# Designing a minibinder against a Bacteroidota porin family protein

The target was a porin family protein from Bacteroidota.

Target sequence: MKQISTLLLLFFFTILHAQDDQKTSGLFYKASLSATLTNNEDYTIGNDNDESFINLNGIFFNNTLGYQFDIRSSIGLNIEYDHYLDQSLNFLPVYLDFTYNIFDFDDQVFIRGGYGKLVDLGKAFENGNMYKAGIGYRAYDDDFKNSWLIGFDFSRKRFSFRQEEKLSSFAVFLEFMLF

Starting binder sequence: DKRRFDLMIQFRRVYFRNLKLGKRLLKKNPSEKEFVDEADEIMNYLAERIDSMSDEQIKESIKILFRIHKRIRELLA

This is the structural model for those sequences.
Amino acid sequence: MKQISTLLLLFFFTILHAQDDQKTSGLFYKASLSATLTNNEDYTIGNDNDESFINLNGIFFNNTLGYQFDIRSSIGLNIEYDHYLDQSLNFLPVYLDFTYNIFDFDDQVFIRGGYGKLVDLGKAFENGNMYKAGIGYRAYDDDFKNSWLIGFDFSRKRFSFRQEEKLSSFAVFLEFMLF
Amino acid sequence: DKRRFDLMIQFRRVYFRNLKLGKRLLKKNPSEKEFVDEADEIMNYLAERIDSMSDEQIKESIKILFRIHKRIRELLA
């Protein structure tokens, strides 16, 4: 136990030392909330109707632990809970994403993409895979440490026994990032 | 190269924030106009010459921008 505590203290001390100026790399945590704007369901046979323009059918809660390699790019491990009211569907996506800043002012515009699995926690959850792509705006606080992120994600889930069920979602996200 | 590119992003980040905060400071306290004008002049001088600077000169320029940043935030507090 003392050896583990000593290593944690050294790691924590190293992290504090790296924050002398502008932080450009390191570990981060994000928490996020998303709401769907539209959903497109492929499991309704013979029906190709669009959803209404605003449909708050889905709500997603996400936690990300990741690493920023430089001022432009990062990778994140995400554990997300997705609930769709109309379909009574629950998903637990666990996925990796990559984020790249495409415009750099005092704040940043970024794109991101990710892929992973829909973890089966039991009968209430579907098994499958998911990919996600998005664009957003990262607004730094005055210390250039923490930030708020807002933007849009497209996601596509494939689930059930033979991945015959598909669900595409277009969502708005709001995220808070500890960096 | 990559290091220089990243230094230029760091410079731009503080440069643009100082411009925004300077405008906010003038709205809150117009008597600070001389400070904001001087700060803008220094920052613009550095920005116009950043392409000809060495990496070390860019690093020093970023430190100057952070000093301006800190002062603007103190005056806004």
């Amino acid at each position: 136990m003392k050896q583990i505590s000593t290593l944690l203290l050294l790691f924590f001390f190293t992290i504090l030392h790296a924050q002398d100026d502008q932080k450009t790399s390191g570990l981060f945590y994000k928490a996020s909330l998303s709401a769907t704007l539209t959903n497109n369901e492929d499991y309704t046979i013979g029906n190709d109707n669009d959803e209404s323009f605003i449909n708050l059918n889905g709500i997603f809660f996400n936690n990300t632990l990741g690493y920023q390699f430089d001022i432009r790019s990062s990778i994140g491990l995400n554990i997300e809970y997705d609930h769709y009211l109309d379909q009574s569907l629950n998903f637990l996506p666990v996925y990796l994403d990559f984020t790249y800043n495409i415009f750099d002012f005092d704040d940043q515009v970024f794109i991101r993409g990710g892929y992973g699995k829909l973890v089966d926690l039991g009968k209430a959850f579907e098994n499958g895979n998911m990919y996600k792509a998005g664009i957003g705006y990262r607004a730094y606080d005055d210390d250039f440490k923490n930030s708020w992120l807002i933007g849009f994600d497209f996601s596509r889930k494939r689930f059930s026994f033979r991945q015959e069920e598909k669900l595409s979602s277009f969502a708005v996200f709001l995220e808070f990032m500890l960096f | 190269d990559k290091r220089r590119f990243d230094l230029m992003i760091q410079f731009r980040r503080v440069y643009f924030r100082n411009l925004k905060l300077g405008k906010r400071l003038l709205k809150k306290n117009p008597s600070e106009k001389e400070f904001v004008d001087e700060a803008d002049e220094i920052m613009n001088y550095l920005a116009e010459r950043i392409d000809s600077m060495s990496d070390e000169q860019i690093k020093e320029s970023i430190k100057i921008l952070f000093r301006i940043h800190k002062r603007i935030r103190e005056l806004l507090a």

Every structure and binding outcome described here was predicted by computation, not measured.

## Helix 1 and the target's Asp106 loop

Here Lys20Glu and Ile62Leu sharply lowered predicted binding relative to the starting binder, which remained the parent. The binder's Lys20, on helix 1, had formed a salt bridge with the target's Asp106, while Ile62, on helix 3, only grazed the target's Gln22. The variant could not be placed with confidence. Putting glutamate beside an aspartate probably replaced attraction with repulsion, although neither swap was tested alone.

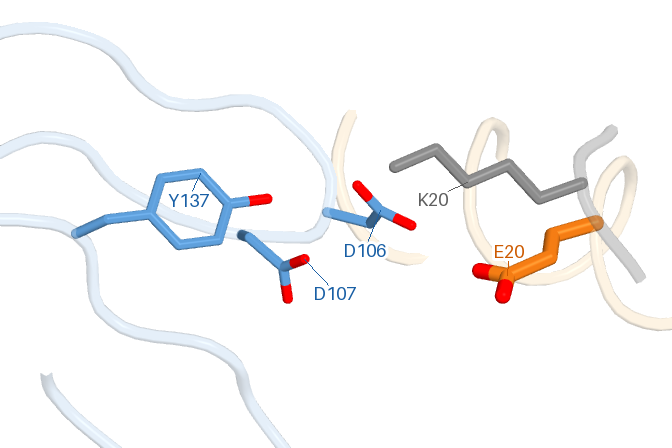
Lys20Glu near the target's Asp106, Asp107 and Tyr137, with the old side chain gray, the new one orange and target residues blue. The close-ups each come from a single predicted structure, whose polar contacts are dashed; a bond that most other predictions lack is treated as absent in the text.

The variant with Phe5Leu, Gln10Ile, Arg13Tyr and Arg17Lys seemed, in the model, to bind far less strongly than the parent. No reliable pose emerged. The binder's Arg17 had made salt bridges with the target's Asp106, Asp107 and Asp142, and hydrogen bonds to the backbone of Tyr140 and Asp141. Lysine keeps the charge but lacks arginine's broad, branched tip, so it may not have served so many partners. Isoleucine also could not reproduce Gln10's hydrogen bond to the target's Gln22 backbone.

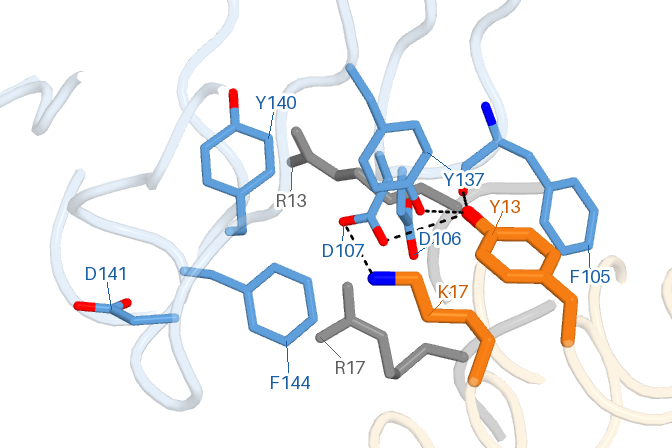
Arg17Lys and Arg13Tyr with the target's Asp106, Asp107, Tyr140 and Phe144.

Swapping in Asp6Pro, Arg13Met, Phe16Tyr and Ile62Leu left a much weaker predicted binder. Its position on the target was uncertain. The binder's Asp6 had paired with the target's Arg72, and Arg13 had hydrogen-bonded to the target's Gln22 and Tyr140. Neither replacement offered that polar chemistry, and proline may also have distorted helix 1.

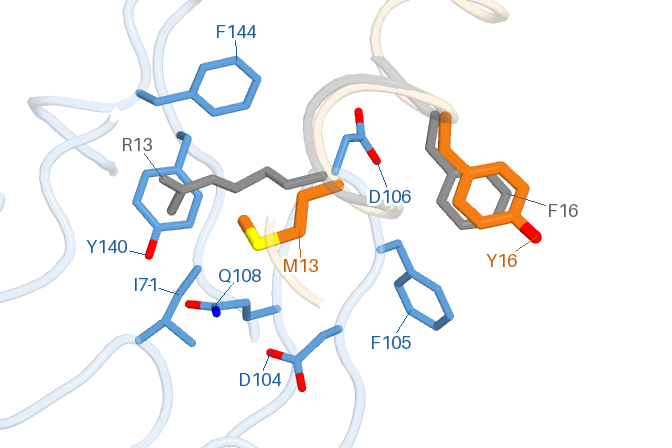
Arg13Met and Phe16Tyr, overlaid on the parent's pose, near the target's Phe105, Asp106 and Tyr140.

The modelled binding of the Arg12Phe, Arg13Leu, Lys20Arg and Phe66Leu variant fell far short of the parent's. Without a dependable pose, the cause remained open. Leucine could not make Arg13's hydrogen bonds, and at position 66 it replaced a ring that had rested against the target's Gln22 and Phe144.

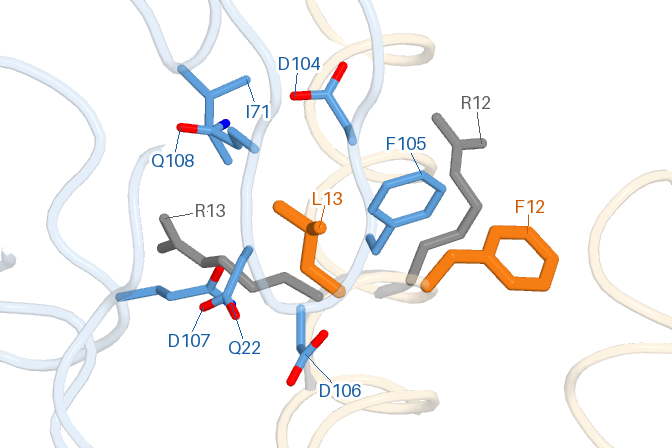
Arg13Leu and Arg12Phe, overlaid on the parent's pose, near the target's Gln22, Asp104 and Asp106.

Asp1Ser, Arg13Gln, Glu38Arg and Asp55Val together appeared to hurt predicted binding badly. The model found no convincing arrangement. Of these binder residues, only Arg13 had touched the target steadily, but that did not make it responsible. The other swaps removed acidic side chains and could have affected the binder's own fold.

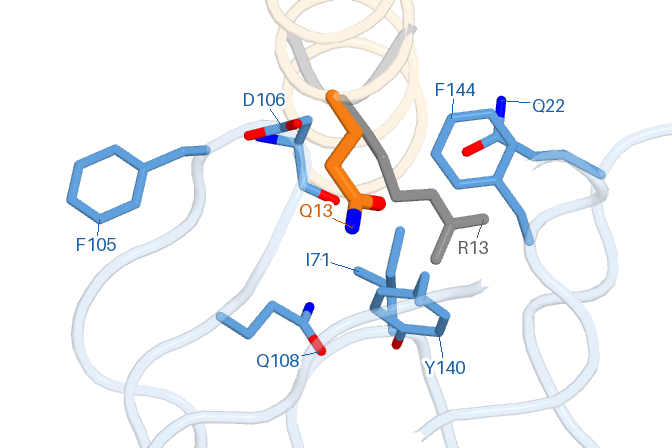
Arg13Gln, overlaid on the parent's pose, near the target's Gln22, Asp106, Tyr140 and Phe144.

With Phe16Trp, Lys20Glu, Leu21Gly and Arg73Tyr, binding dropped steeply, per the model. The pose was again unresolved. This variant removed two basic binder residues, Lys20 and Arg73, that had paired with the target's Asp106 and Asp143. Glycine, being flexible, may also have loosened helix 1.

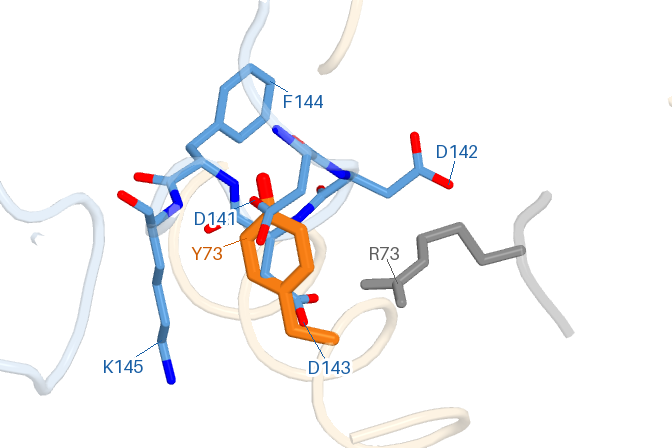
Arg73Tyr, overlaid on the parent's pose, near the target's Asp142, Asp143 and Phe144.

## The target's Asp70–Arg72 patch

Here Lys2Gln, Phe5Leu, Ile9Lys and Gln10Glu greatly lowered predicted binding. No trustworthy complex was obtained. The binder's Ile9 had nestled against the target's Ile71, Arg72 and Asp104, so lysine plausibly put a charge where a nonpolar side chain fitted better. Lys2Gln also gave up a salt bridge to the target's Asp70.

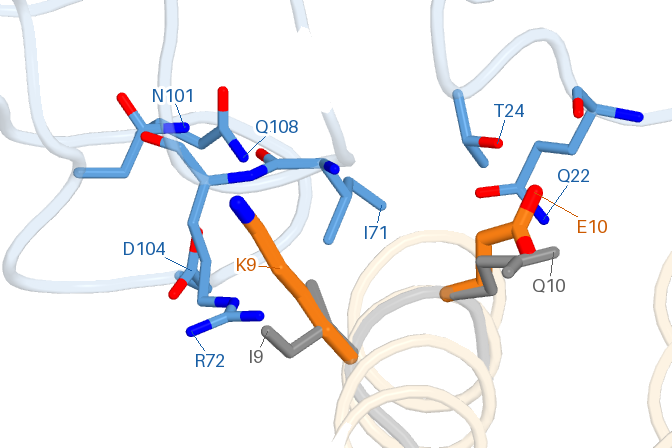
Ile9Lys and Gln10Glu, overlaid on the parent's pose, near the target's Gln22, Thr24, Ile71 and Arg72.

## Helix 3 and the target's Asp142 loop

The variant with Arg67Ala and Arg73Met seemed, in the model, to bind more strongly than the parent, and it became the new parent. Binder position 67 made no steady contact before or after. Met73 still lay against the target's Asp142 but lost arginine's salt bridge to Asp143. These contacts did not explain the gain, though they showed that this bridge was dispensable.

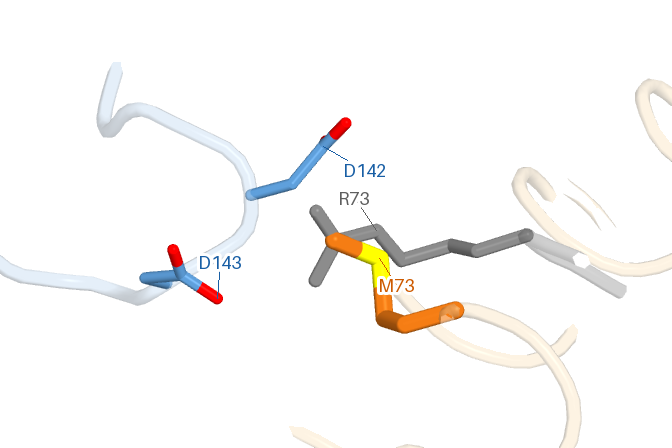
Arg73Met beside the target's Asp142 and Asp143.

## Along the face of helix 1

Swapping in Lys2His, Phe5Glu, Arg13Gln and Phe66Trp left a stronger predicted binder, which was carried forward. The binder's His2 hydrogen-bonded to the target's Asp70, replacing lysine's salt bridge without its unfavorable closeness to the target's Arg72. Glu5 formed a salt bridge with Arg72 as the binder's Asp6 lost its own, and the binder's Arg12 moved near that like charge.

Gln13 kept a hydrogen bond to the target's Gln22 and gave up the one to Tyr140, but gained one to the Asp106 backbone. On helix 3, Trp66 lay against the target's Gln22 and Phe144. Better matching of polar groups may have helped, though no single swap could be credited. Arg13Gln had also appeared in a much weaker predicted variant, so its companions evidently mattered.

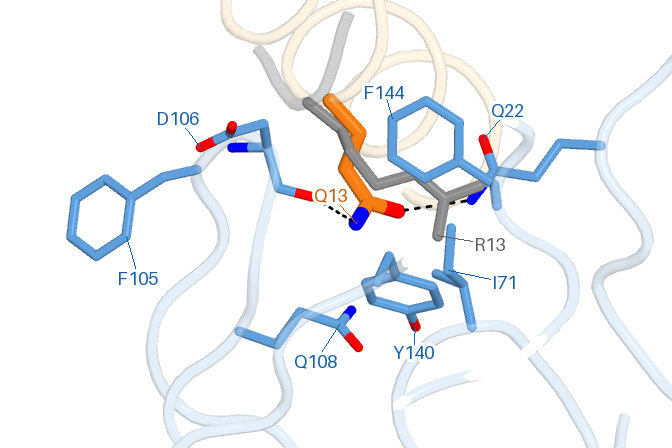
Arg13Gln among the target's Gln22, Asp106, Tyr140 and Phe144.

The modelled binding of the Ile9Val, Leu21Met, Glu60Pro and Met73Phe variant greatly underperformed the parent's. Val9 and Phe73 kept their predecessors' partners, and the binder's Arg12 even gained a salt bridge to the target's Asp104. However, the binder's Gln13 lost its backbone hydrogen bond to the target's Asp106, and both Gln13 and Lys20 stopped fitting closely against that residue. The smaller valine, or proline within helix 3, may have altered how the binder sat.

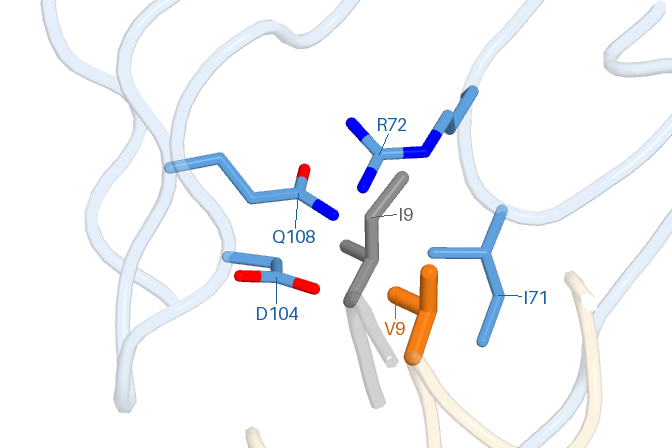
Ile9Val beside the target's Ile71, Arg72 and Asp104.

Phe16Leu with Arg17Gln appeared to hurt predicted binding severely. The model could not settle on a placement. The binder's Phe16 had covered the target's Phe105 and Asp106, and leucine offered less surface. Neutral glutamine could make none of Arg17's salt bridges. With the earlier lysine variant, this suggested that the acidic pocket suited both arginine's charge and its shape.

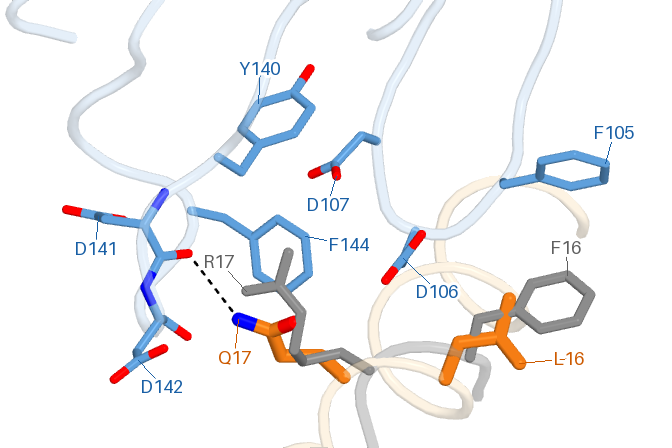
Arg17Gln and Phe16Leu with the target's Phe105, Asp106, Asp107 and Asp142.

With His2Ser, Glu5Leu, Glu60Asp and Met73Pro, binding fell heavily, per the model. Ser2 and Leu5 merely brushed the target's Arg72, leaving neither the hydrogen bond to Asp70 nor the salt bridge to Arg72. Pro73 lost touch with the target's Asp142, and the binder's Gln13 let go of Asp106. Both ends of the interface seemed to have loosened.

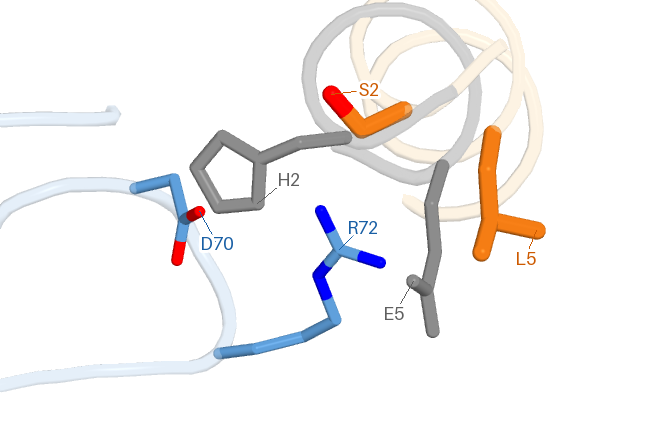
Glu5Leu and His2Ser near the target's Asp70 and Arg72.

## The edges of the interface

Here Asp6Gln, Asp40Asn, Lys70Arg and Met73Lys raised predicted binding, giving the next parent. The binder's Asp6 had sat near the like-charged Asp70 of the target. Neutral Gln6 rested against that residue and hydrogen-bonded to the target's Ile71 backbone. On helix 3, Arg70 reached the target's Asp21 and Lys73 restored a salt bridge to Asp143, while Asn40, on helix 2, made no steady contact. Less repulsion and new charge pairs probably contributed together.

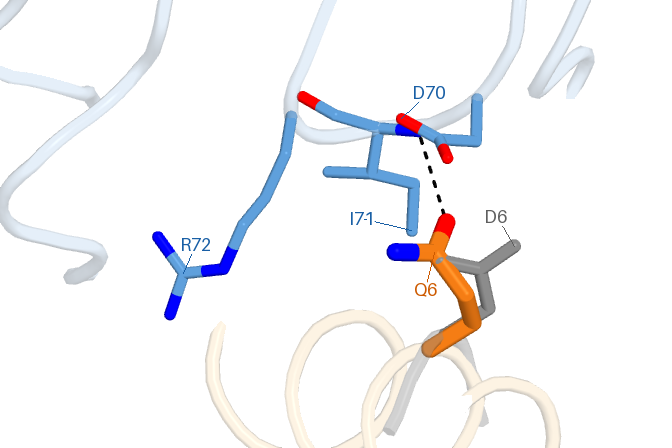
Asp6Gln beside the target's Asp70, Ile71 and Arg72.

The variant with His2Lys, Gln6Asp, Ile64Val and His69Asn seemed, in the model, to bind much less strongly than the parent, and was set aside. Lys2 regained its salt bridge to the target's Asp70, but Asp6 brought back the repulsion there. Asn69 lost histidine's hydrogen bond to the target's Asp142 backbone. The pose shifted, and although the binder's Lys73 picked up that backbone, its Arg17 and Arg24 lost their salt bridges to Asp142. A weaker hold on this loop may have contributed.

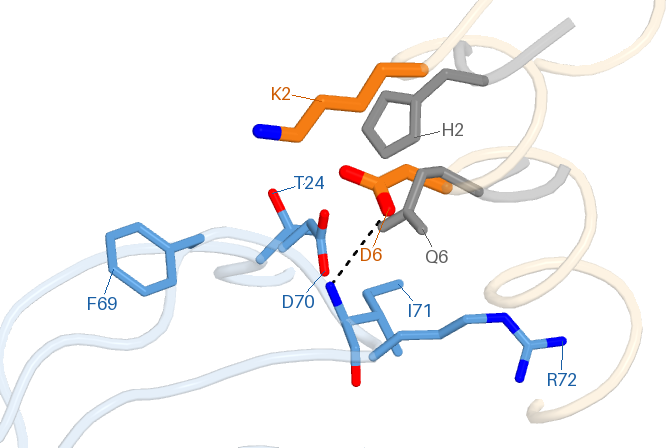
Gln6Asp and His2Lys beside the target's Asp70, Ile71 and Arg72.

Swapping in Glu5Phe and Lys20Tyr left a far weaker predicted binder. No pose was credible. The aromatic replacements could not form the parent's salt bridges to the target's Arg72 and Asp106. Since earlier parents had accommodated Phe5, suspicion fell more on losing Lys20, although this was not isolated.

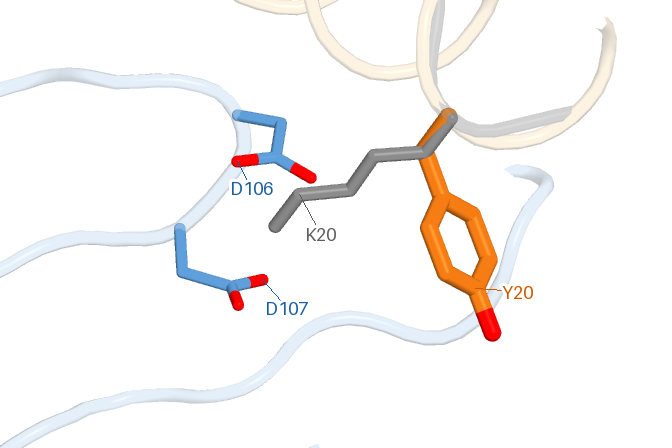
Lys20Tyr, overlaid on the parent's pose, near the target's Asp106 and Asp107.

## The whole interface

The best design was the last parent, which combined Lys2His, Phe5Glu, Asp6Gln, Arg13Gln, Asp40Asn, Phe66Trp, Arg67Ala, Lys70Arg and Arg73Lys. Its predicted binding was far better than the starting binder's, and its interface was modelled with confidence.

Final binder sequence: DHRREQLMIQFRQVYFRNLKLGKRLLKKNPSEKEFVDEANEIMNYLAERIDSMSDEQIKESIKILWAIHRRIKELLA

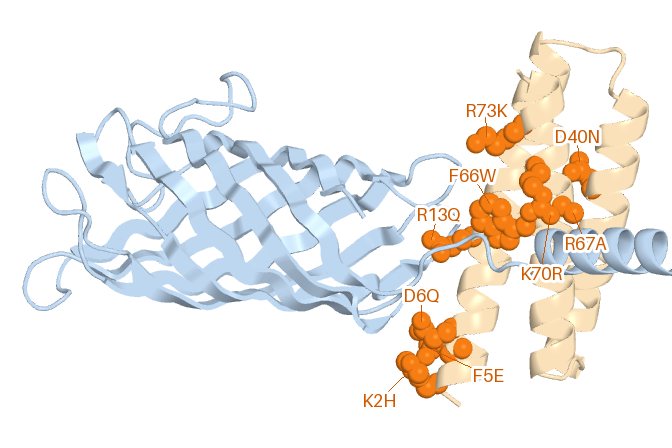
The final complex, with the target pale blue, the binder pale orange and side chains that differ from the start as orange spheres.

The predictions favored basic side chains facing the target's acidic loops: binder Arg17 among Asp106, Asp107 and Asp142, Lys20 at Asp106, and Arg24 at Asp142. Around the target's Asp70–Arg72 patch, they favored hydrogen-bonding His2 and Gln6, acidic Glu5 and nonpolar Ile9. Between these regions, the binder's Gln13 linked the target's Gln22 and Asp106, while aromatic Phe16 and Trp66 covered its Phe105 and Phe144, respectively. On helix 3, His69 held the target's Asp142 backbone, and Arg70 and Lys73 paired with its Asp21 and Asp143, although position 73 also tolerated methionine.

The predictions disfavored acids facing the target's Asp70 or Asp106, replacing the binder's Phe16, Arg17 or Lys20, hydrophobic side chains at position 13, and proline or glycine within helices. Because every variant combined swaps, these preferences remained inferences.